Client: My target is a KOW domain-containing protein from Eubacteriales, possibly just one domain of it: MDIGDRVTITNYGHIDNKNVRSRDKGTIVDIVEFKGMYSICVEVDRHIKGHNGNGRGKDGHCVWVSPKTLALEVKKDNKKKRYE

The starting binder is a nanobody: QVQLVESGGGLVQAGDSLRLSCAASGRTDGFSLQGWFRQALGKEREFVAVIFWSDGNTYYTDSVKGRFTISRDNAKNTVYLQMNSLKPEDTAVYYCARPGGGAFGFGDALSAYDYWGQGTQVTVSS

Predicted starting complex, target first:
Amino acid sequence: MDIGDRVTITNYGHIDNKNVRSRDKGTIVDIVEFKGMYSICVEVDRHIKGHNGNGRGKDGHCVWVSPKTLALEVKKDNKKKRYE
Amino acid sequence: QVQLVESGGGLVQAGDSLRLSCAASGRTDGFSLQGWFRQALGKEREFVAVIFWSDGNTYYTDSVKGRFTISRDNAKNTVYLQMNSLKPEDTAVYYCARPGGGAFGFGDALSAYDYWGQGTQVTVSS
Repeated sequence: MDIGDRVTITNYGHIDNKNVRSRDKGTIVDIVEFKGMYSICVEVDRHIKGHNGNGRGKDGHCVWVSPKTLALEVKKDNKKKRYE
Repeated sequence: QVQLVESGGGLVQAGDSLRLSCAASGRTDGFSLQGWFRQALGKEREFVAVIFWSDGNTYYTDSVKGRFTISRDNAKNTVYLQMNSLKPEDTAVYYCARPGGGAFGFGDALSAYDYWGQGTQVTVSS
């Protein structure tokens, strides 16, 4: 997972925003790692009454989630990346 | 900008418990995590514990594992540090802190944190 990747919110794990729904789509705008634990800031396409990702994303659209709540969109690009 | 205020410090005896609070006001959302640090007289400020906003995962420095618990109450914009089985070595000023954006890979480093409270003194007598 990288900043700029397209993702879909799954109904997996806790999400600290009551307006996010399963299958919402968004873009990763920030990643924080500490001791092998990751937190991912997603800018959701739909307005979710969220935050602005501490300035990294569009206000009202952002939420911090664990990687387990996300599915990467499968893209046809020349990088041929594999994600687990 | 966020303002952080610690409370709940005091003078206690070894073996006692104490709960610190870190109340956030102003811009309280958008942060990936919050940490607790402490600074004993004549020593450098050191990492104690962290909680992630995304999933509530926590990490503790070895000297407090099993004795301290970090938790949060989003409705109150407050993060807690429950300190059990206190020892004289826990005597310090305790600080809560929140990172700036992009604090990748350095959650125990002081330089990763832009926003700090004023601190609350915890004194543990033998």

Where does it sit?

Consultant: Over target strands carrying Asp30 to Phe34, Met37 to Ser39, and Trp64, plus neighbouring loops. Structures and binding effects here are all model predictions, so experiments might show something different. Numbering runs sequentially along each chain, without an antibody scheme. Mutations are always in the nanobody, and the parent is the best design so far.

Client: Does binding rise after Gly30Thr, Asp55Ser, Tyr59Phe and Gly102Val?

Consultant: No, it is predicted to fall. In the parent, the two glycines make backbone hydrogen bonds to target Trp64 and Asp30. Branched side chains may hinder those close approaches, but the variant has no reliable pose to check.

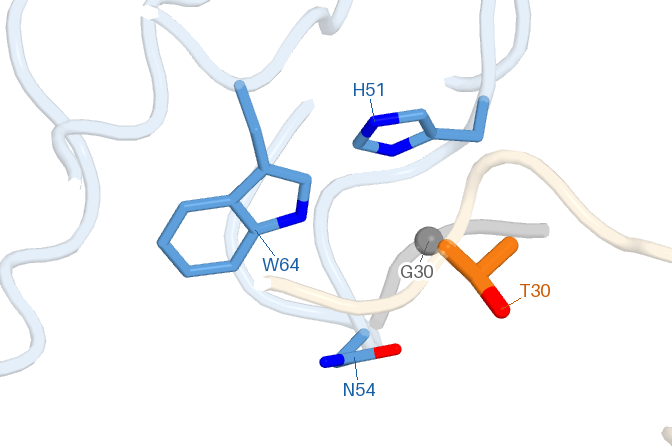
Gly30Thr is shown with the old residue gray, the new one orange, and target His51, Asn54 and Trp64 blue. Only one of the repeated predictions is pictured each time, with dashes for its possible hydrogen bonds; only those that persist from model to model count as bonds in the text.

Client: If the parent acquires Phe31Pro, Ser32Leu, Phe52Val and Phe104Leu, which way does binding move?

Consultant: Downward, the predictions say. Binder Phe52 normally lies against target Phe34, Met37 and Ser39, and binder Phe104 against target Ile31. Replacing both rings may cost hydrophobic contact, though the new arrangement is uncertain.

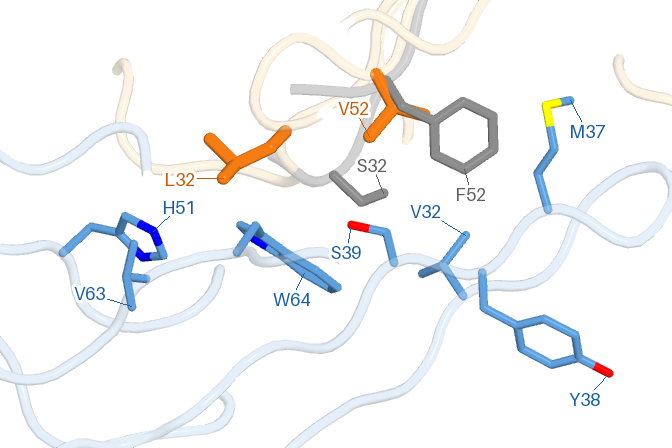
Ser32Leu and Phe52Val are laid onto the parent's pose, near target Val32, Met37 and Trp64.

Client: Are Phe31Ile, Ser32Leu, Pro99Tyr and Gly105Lys deleterious to binding?

Consultant: Yes, the set is predicted to be deleterious. The binder's small Ser32 sits against target Val32 and Trp64, while its Gly105 pairs backbones with target Glu33. The replacements might disturb that fit, but no dependable pose shows how.

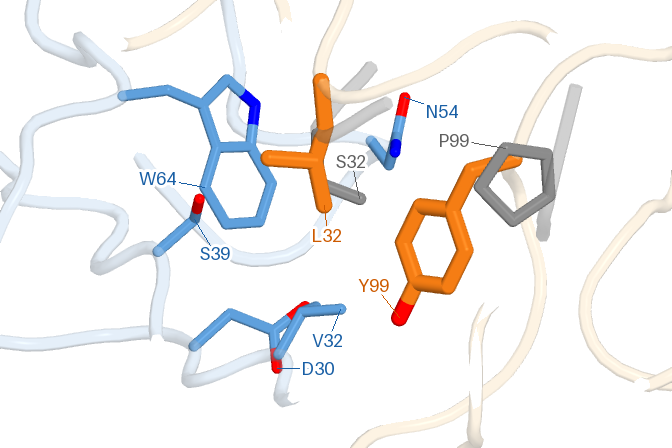
Ser32Leu and Pro99Tyr appear with target Val32, Asn54 and Trp64.

Client: Would Asp29Glu with Thr58Arg help or hurt?

Consultant: Neither, really, as modelled. Binder Asp29 rests on target His51, whereas the longer glutamate only grazes that residue and target Gly50. Binder position 58 hardly reaches target Met37 with either side chain, so both positions seem peripheral. The parent stays.

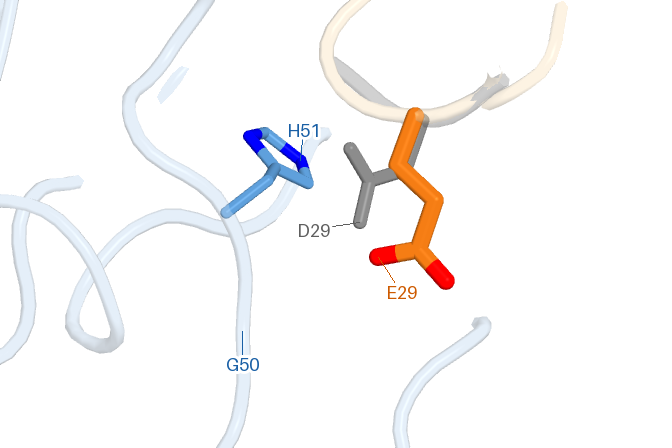
Asp29Glu is shown beside target Gly50 and His51.

Client: Does binding rise with Ser32Met, Asn57Trp, Ala103His and Gly105Asn?

Consultant: No, predicted binding stays flat. The methionine keeps contact with target Val32 and Trp64, and the tryptophan gains packing against target Phe34 and Met37. However, binder position 105 loses its backbone bond to target Glu33, and binder Tyr59 leaves target Met37. Gains and losses may cancel.

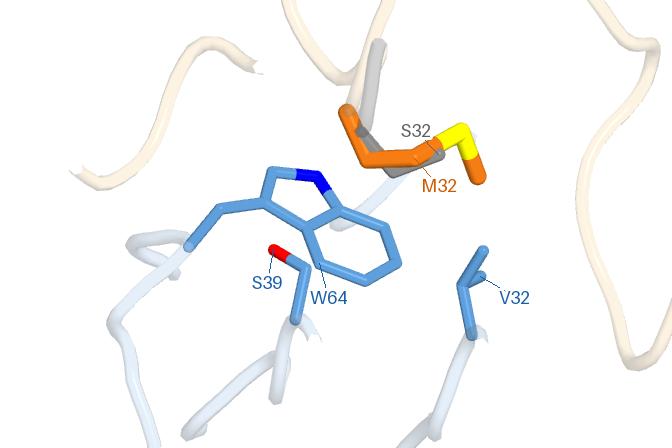
Ser32Met appears with target Val32, Ser39 and Trp64.

Client: Suppose the parent takes Phe31Tyr and Gly102Lys. Where does binding go?

Consultant: Probably nowhere; it is computed to stay level. The tyrosine settles against target Asn54, but the lysine gives up glycine's backbone bond to target Asp30. Target Phe34 also gains binder Ala109 as a neighbour while losing binder Phe52, Tyr59 and Asp108.

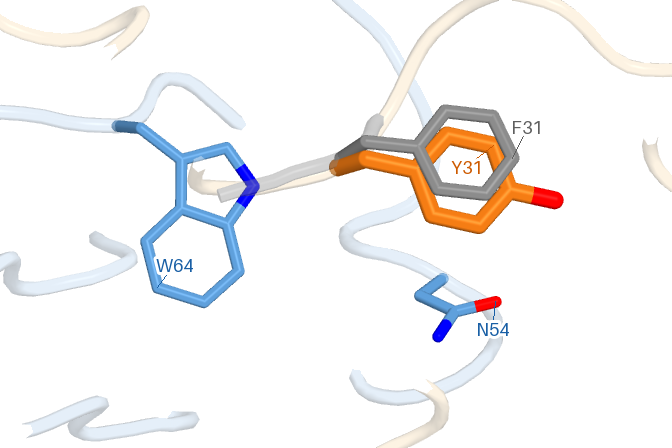
Phe31Tyr is shown with target Asn54 and Trp64.

Client: Is Ser32Leu with Ser54Lys deleterious?

Consultant: Yes, that is the prediction. Binder Ser54 hydrogen-bonds to target Ser39 and nestles against target Trp64 and Val65. A long, charged lysine may fit poorly there, but the pose is unresolved and the leucine could also be responsible.

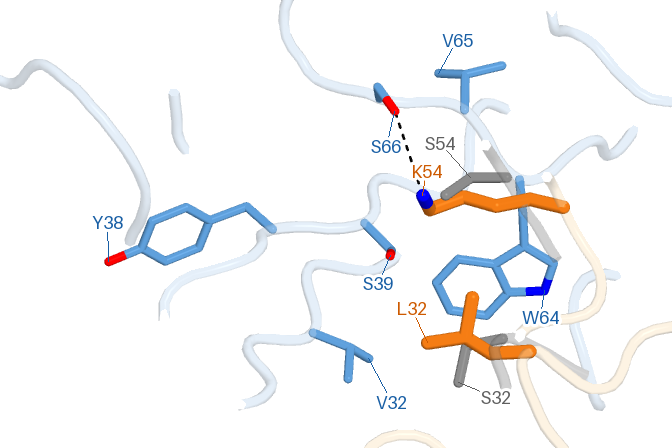
Ser54Lys and Ser32Leu appear among target Val32, Ser39, Trp64 and Val65.

Client: Would Arg27Asn, Gly30Thr, Ser54Leu and Asn57Met help or hurt the interaction?

Consultant: Hurt, and badly, by prediction. In the parent, Arg27, Gly30 and Ser54 hydrogen-bond to target Asn54, Trp64 and Ser39 respectively. Shortening the arginine and removing the serine hydroxyl could undo several anchors together, although the variant cannot be placed reliably.

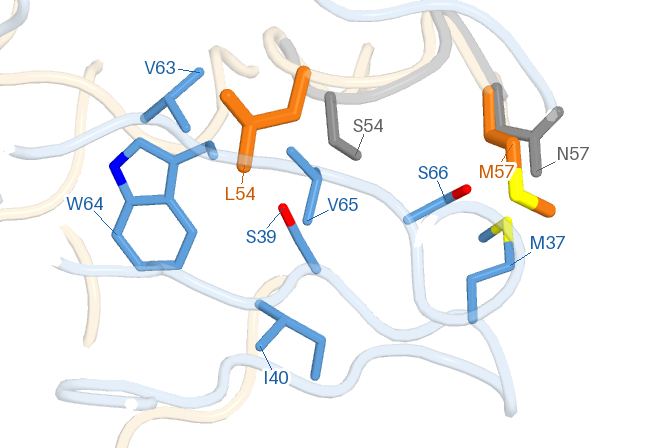
Ser54Leu and Asn57Met are laid onto the parent's pose, near target Met37, Ser39 and Trp64.

Client: Tell me whether binding rises after Ser32Thr, Tyr59Asp, Gly107Phe and Asp108Tyr.

Consultant: No, it is predicted to fall steeply. Binder Tyr59 covers target Phe34, Lys35 and Met37, and binder Asp108 forms a salt bridge with that lysine. Removing both the ring and the bridging charge plausibly strips this patch, though there is no trustworthy pose to confirm it.

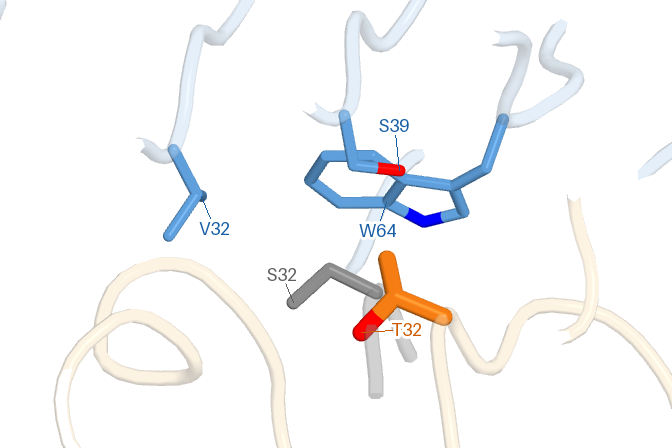
Ser32Thr is shown with target Val32, Ser39 and Trp64.

Client: With Arg27Lys and Tyr59Arg, which direction would binding move?

Consultant: Sharply downward, most likely, and the modelled placement is uncertain. Arginine would replace an aromatic ring with positive charge near target Lys35, while lysine may not reproduce binder Arg27's hydrogen bond to target Asn54. Either could matter.

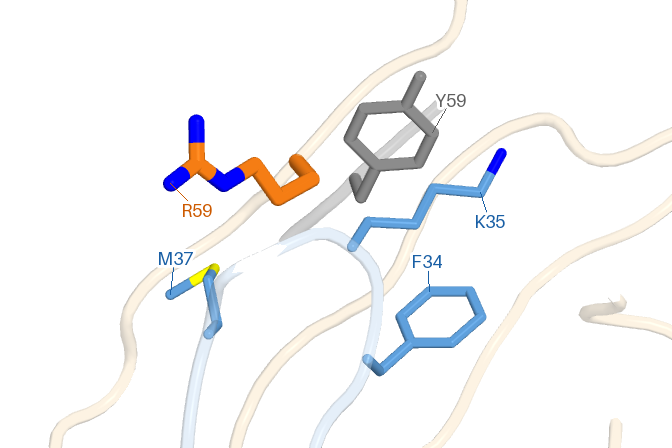
Tyr59Arg appears beside target Phe34, Lys35 and Met37.

Client: Are Phe31His and Phe52Gly deleterious together?

Consultant: Yes, they are expected to weaken binding. Binder Phe31 makes only glancing contact, but Phe52 supplies a ring against target Phe34, Met37 and Ser39. Glycine could leave a hollow and loosen CDR2, although no clear pose emerges.

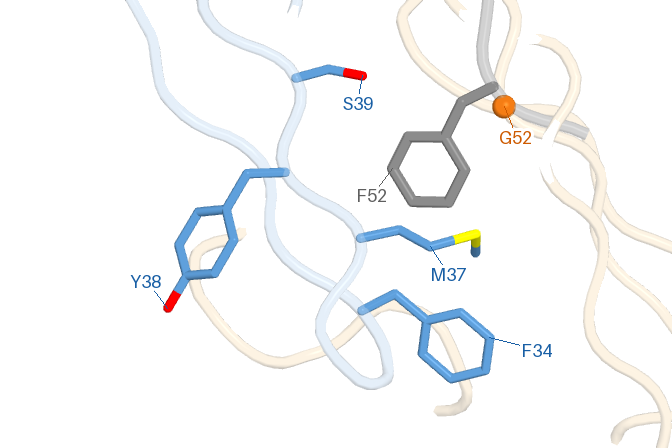
Phe52Gly is shown with target Phe34, Met37, Tyr38 and Ser39.

Client: Would Ser32Ala with Gly105Arg help or hurt?

Consultant: Help, according to the predictions, and this becomes the parent. Alanine keeps the contact with target Val32 and Trp64, a nonpolar setting that may suit it better than serine. Binder Arg105 pairs backbones with target Ile31 as well as Glu33, and binder Gly107 also bonds to that glutamate's backbone. Closer pairing of CDR3 with the strand may outweigh the lost bond between binder Ser54 and target Ser39.

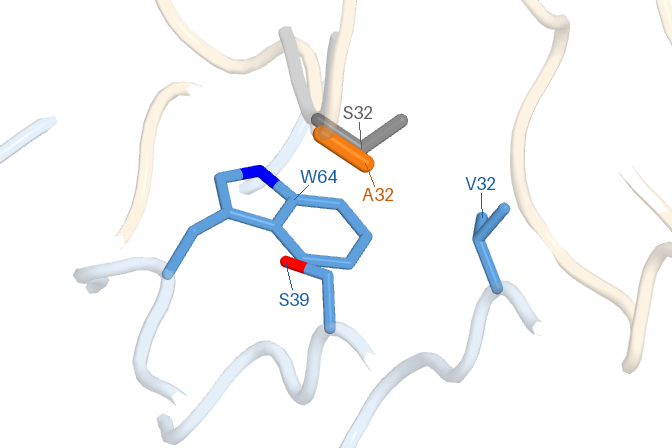
Ser32Ala appears with target Val32, Ser39 and Trp64.

Client: Does binding rise after Leu33Trp and Gly102Arg?

Consultant: No, computed binding falls. Tryptophan touches target Val32 just as leucine does. The arginine loses glycine's backbone bond to target Asp30 and lies near target Arg56, where repulsion is plausible. Binder Phe47 and Phe104 also lose their packing against target Phe34 and Ile31 respectively.

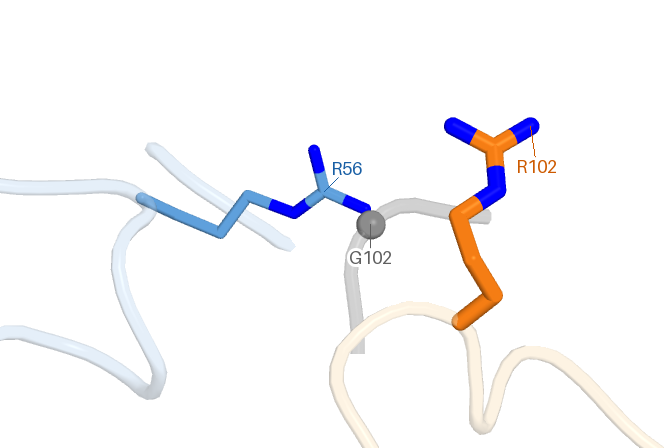
Gly102Arg is shown near target Arg56, with the parent laid onto the new pose.

Client: If the parent acquires Asp55Tyr and Gly100Gln, where does binding head?

Consultant: Downward, by prediction. The tyrosine gains packing against target Gly13, His14 and Ser66, and the glutamine's backbone bonds to target Asn54. Yet binder Leu33 comes away from target Val32, and binder Phe104 from target Ile31 and Glu33. Loop contacts may be poor compensation for a looser hold on the strand.

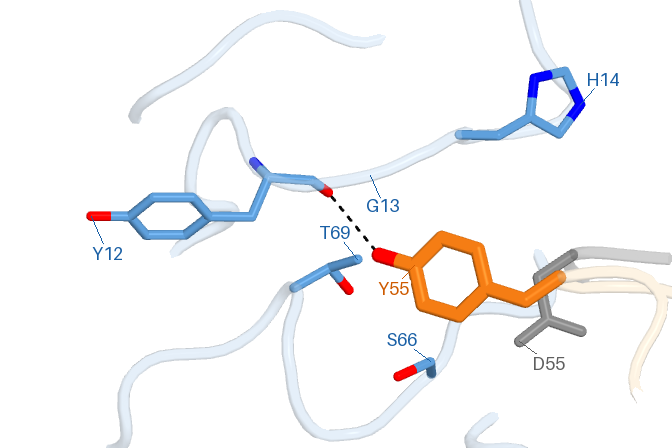
Asp55Tyr appears with target Gly13, His14 and Ser66.

Client: Is Tyr59Trp with Ala103Gly deleterious?

Consultant: No, it is predicted to be advantageous, and both mutations carry forward. Tryptophan offers a broader ring to the same target Phe34, Lys35 and Met37. Glycine gains a backbone bond to target Asp30, perhaps through its extra flexibility. Binder Asp108 trades its salt bridge with target Lys35 for a bond to that residue's backbone.

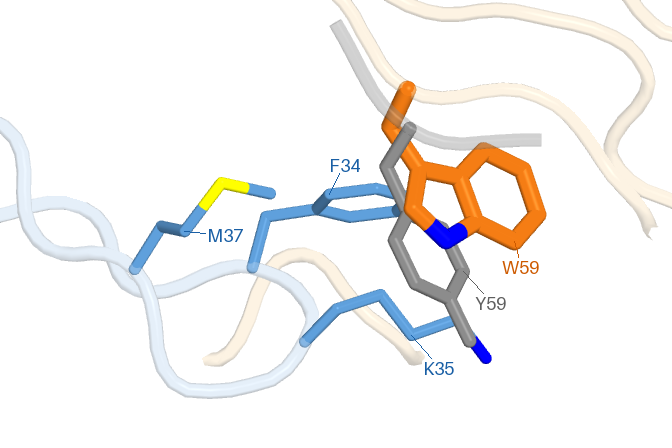
Tyr59Trp is shown beside target Phe34, Lys35 and Met37.

Client: Would Gly30Gln and Asp108Tyr help or hurt?

Consultant: Hurt, as modelled. Glutamine reaches target His51 and still bonds to target Asn54 and Trp64, though backbone pairing with that asparagine goes. Tyrosine keeps contact with target Phe34 but loses aspartate's packing and hydrogen bond at target Lys35. Binder Trp59 also leaves target Met37, so losses on that patch may dominate.

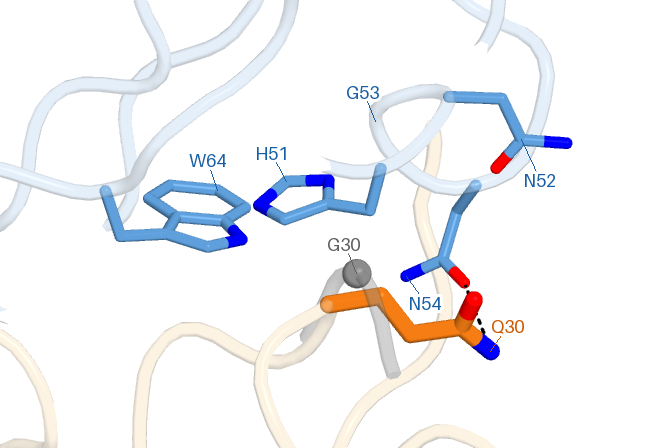
Gly30Gln appears with target His51, Asn54 and Trp64.

Client: Does binding rise with Gly30Asn and Gly101Tyr?

Consultant: No, it is expected to fall. Asparagine hydrogen-bonds to target His51, Asn52 and Asn54, and tyrosine leans on the last of these. Binder position 30 loses its bond to target Trp64, and binder Phe31 and Phe104 lose some packing. With so much gained, the contacts do not readily explain the decline.

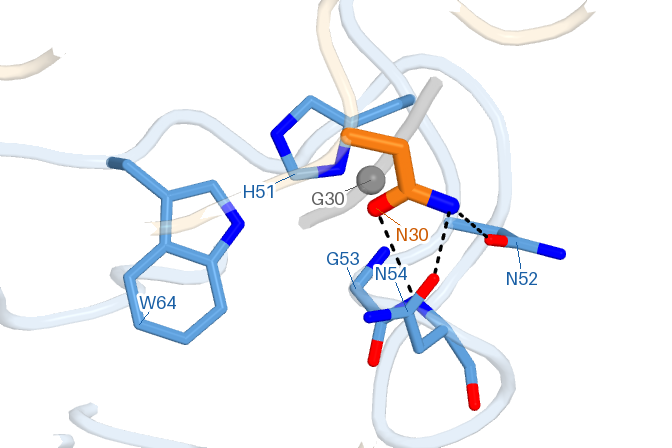
Gly30Asn is shown with target His51, Asn52, Asn54 and Trp64.

Client: Suppose the parent takes Asp29Ser and Trp59Tyr. Which way does binding move?

Consultant: Downward, the predictions suggest. Serine only skims target His51, where aspartate sits snugly. Tyrosine meets the same target residues as tryptophan, while binder Asp108 reverts from its backbone bond to its salt bridge with target Lys35. That fits a preference for the larger ring, though the serine prevents a clean comparison.

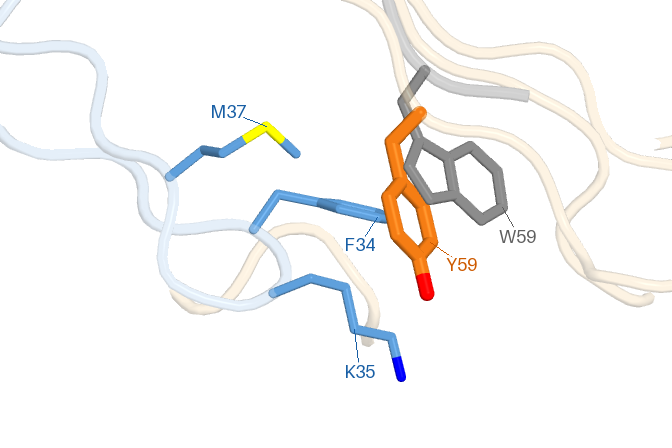
Trp59Tyr appears beside target Phe34, Lys35 and Met37.

Client: Are Phe52Leu, Trp53Gly, Pro99Leu and Phe104Tyr deleterious?

Consultant: No, together they are predicted to be advantageous, and they are kept. Binder Leu99 gains hydrophobic contact with target Val32, while binder Tyr104 adds backbone bonds to target Asp30 and Ile31. Binder Leu52 lies against target Met37 and Tyr38, leaving target Phe34, which binder Leu33 now reaches. The removed tryptophan makes little contact in the parent. The loops may settle better along the strand, even though binder Gly30 loses its hydrogen bonds.

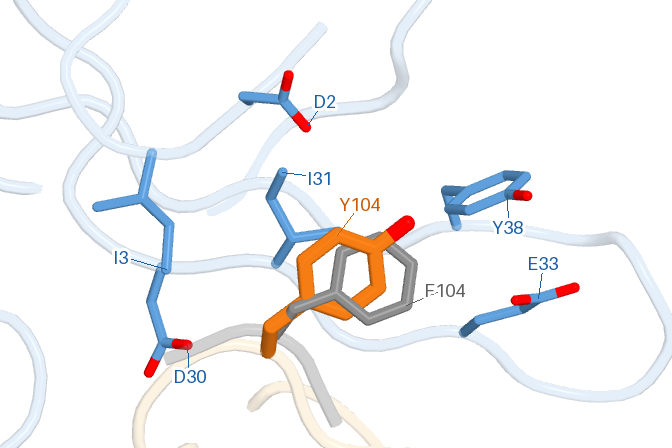
Phe104Tyr is shown with target Asp30, Ile31, Glu33 and Tyr38.

Client: Which design is best overall?

Consultant: That one, with predicted binding far better than at the start. It carries Ser32Ala, Phe52Leu, Trp53Gly, Tyr59Trp, Pro99Leu, Ala103Gly, Phe104Tyr and Gly105Arg: QVQLVESGGGLVQAGDSLRLSCAASGRTDGFALQGWFRQALGKEREFVAVILGSDGNTWYTDSVKGRFTISRDNAKNTVYLQMNSLKPEDTAVYYCARLGGGGYRFGDALSAYDYWGQGTQVTVSS

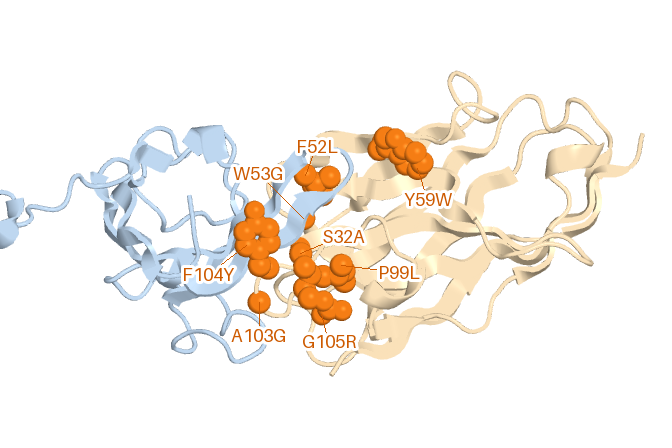
The final complex shows the target in pale blue and the binder in pale orange, with side chains changed from the start as orange spheres.

Client: So what does this target want from a binder?

Consultant: The predictions favor a CDR3 whose backbone hydrogen-bonds along target Asp30, Ile31 and Glu33, here through binder Gly102, Gly103, Tyr104, Arg105 and Gly107. They also favor nonpolar cover for target Val32, from binder Ala32, Leu33 and Leu99. Around target Phe34, Lys35 and Met37, they favor a large aromatic at binder position 59, a substantial hydrophobic side chain at 52 and aspartate at 108. A small hydroxyl at binder position 54 appears to suit target Ser39.

Variants fare worse in the predictions when they replace binder Gly30, put charge at 59, enlarge 54, shrink 52 to valine or glycine, or put branched leucine or threonine at 32. Positive charge at binder position 102, near target Arg56, comes with no predicted gain. Every variant combines mutations, so each single-position preference remains an inference.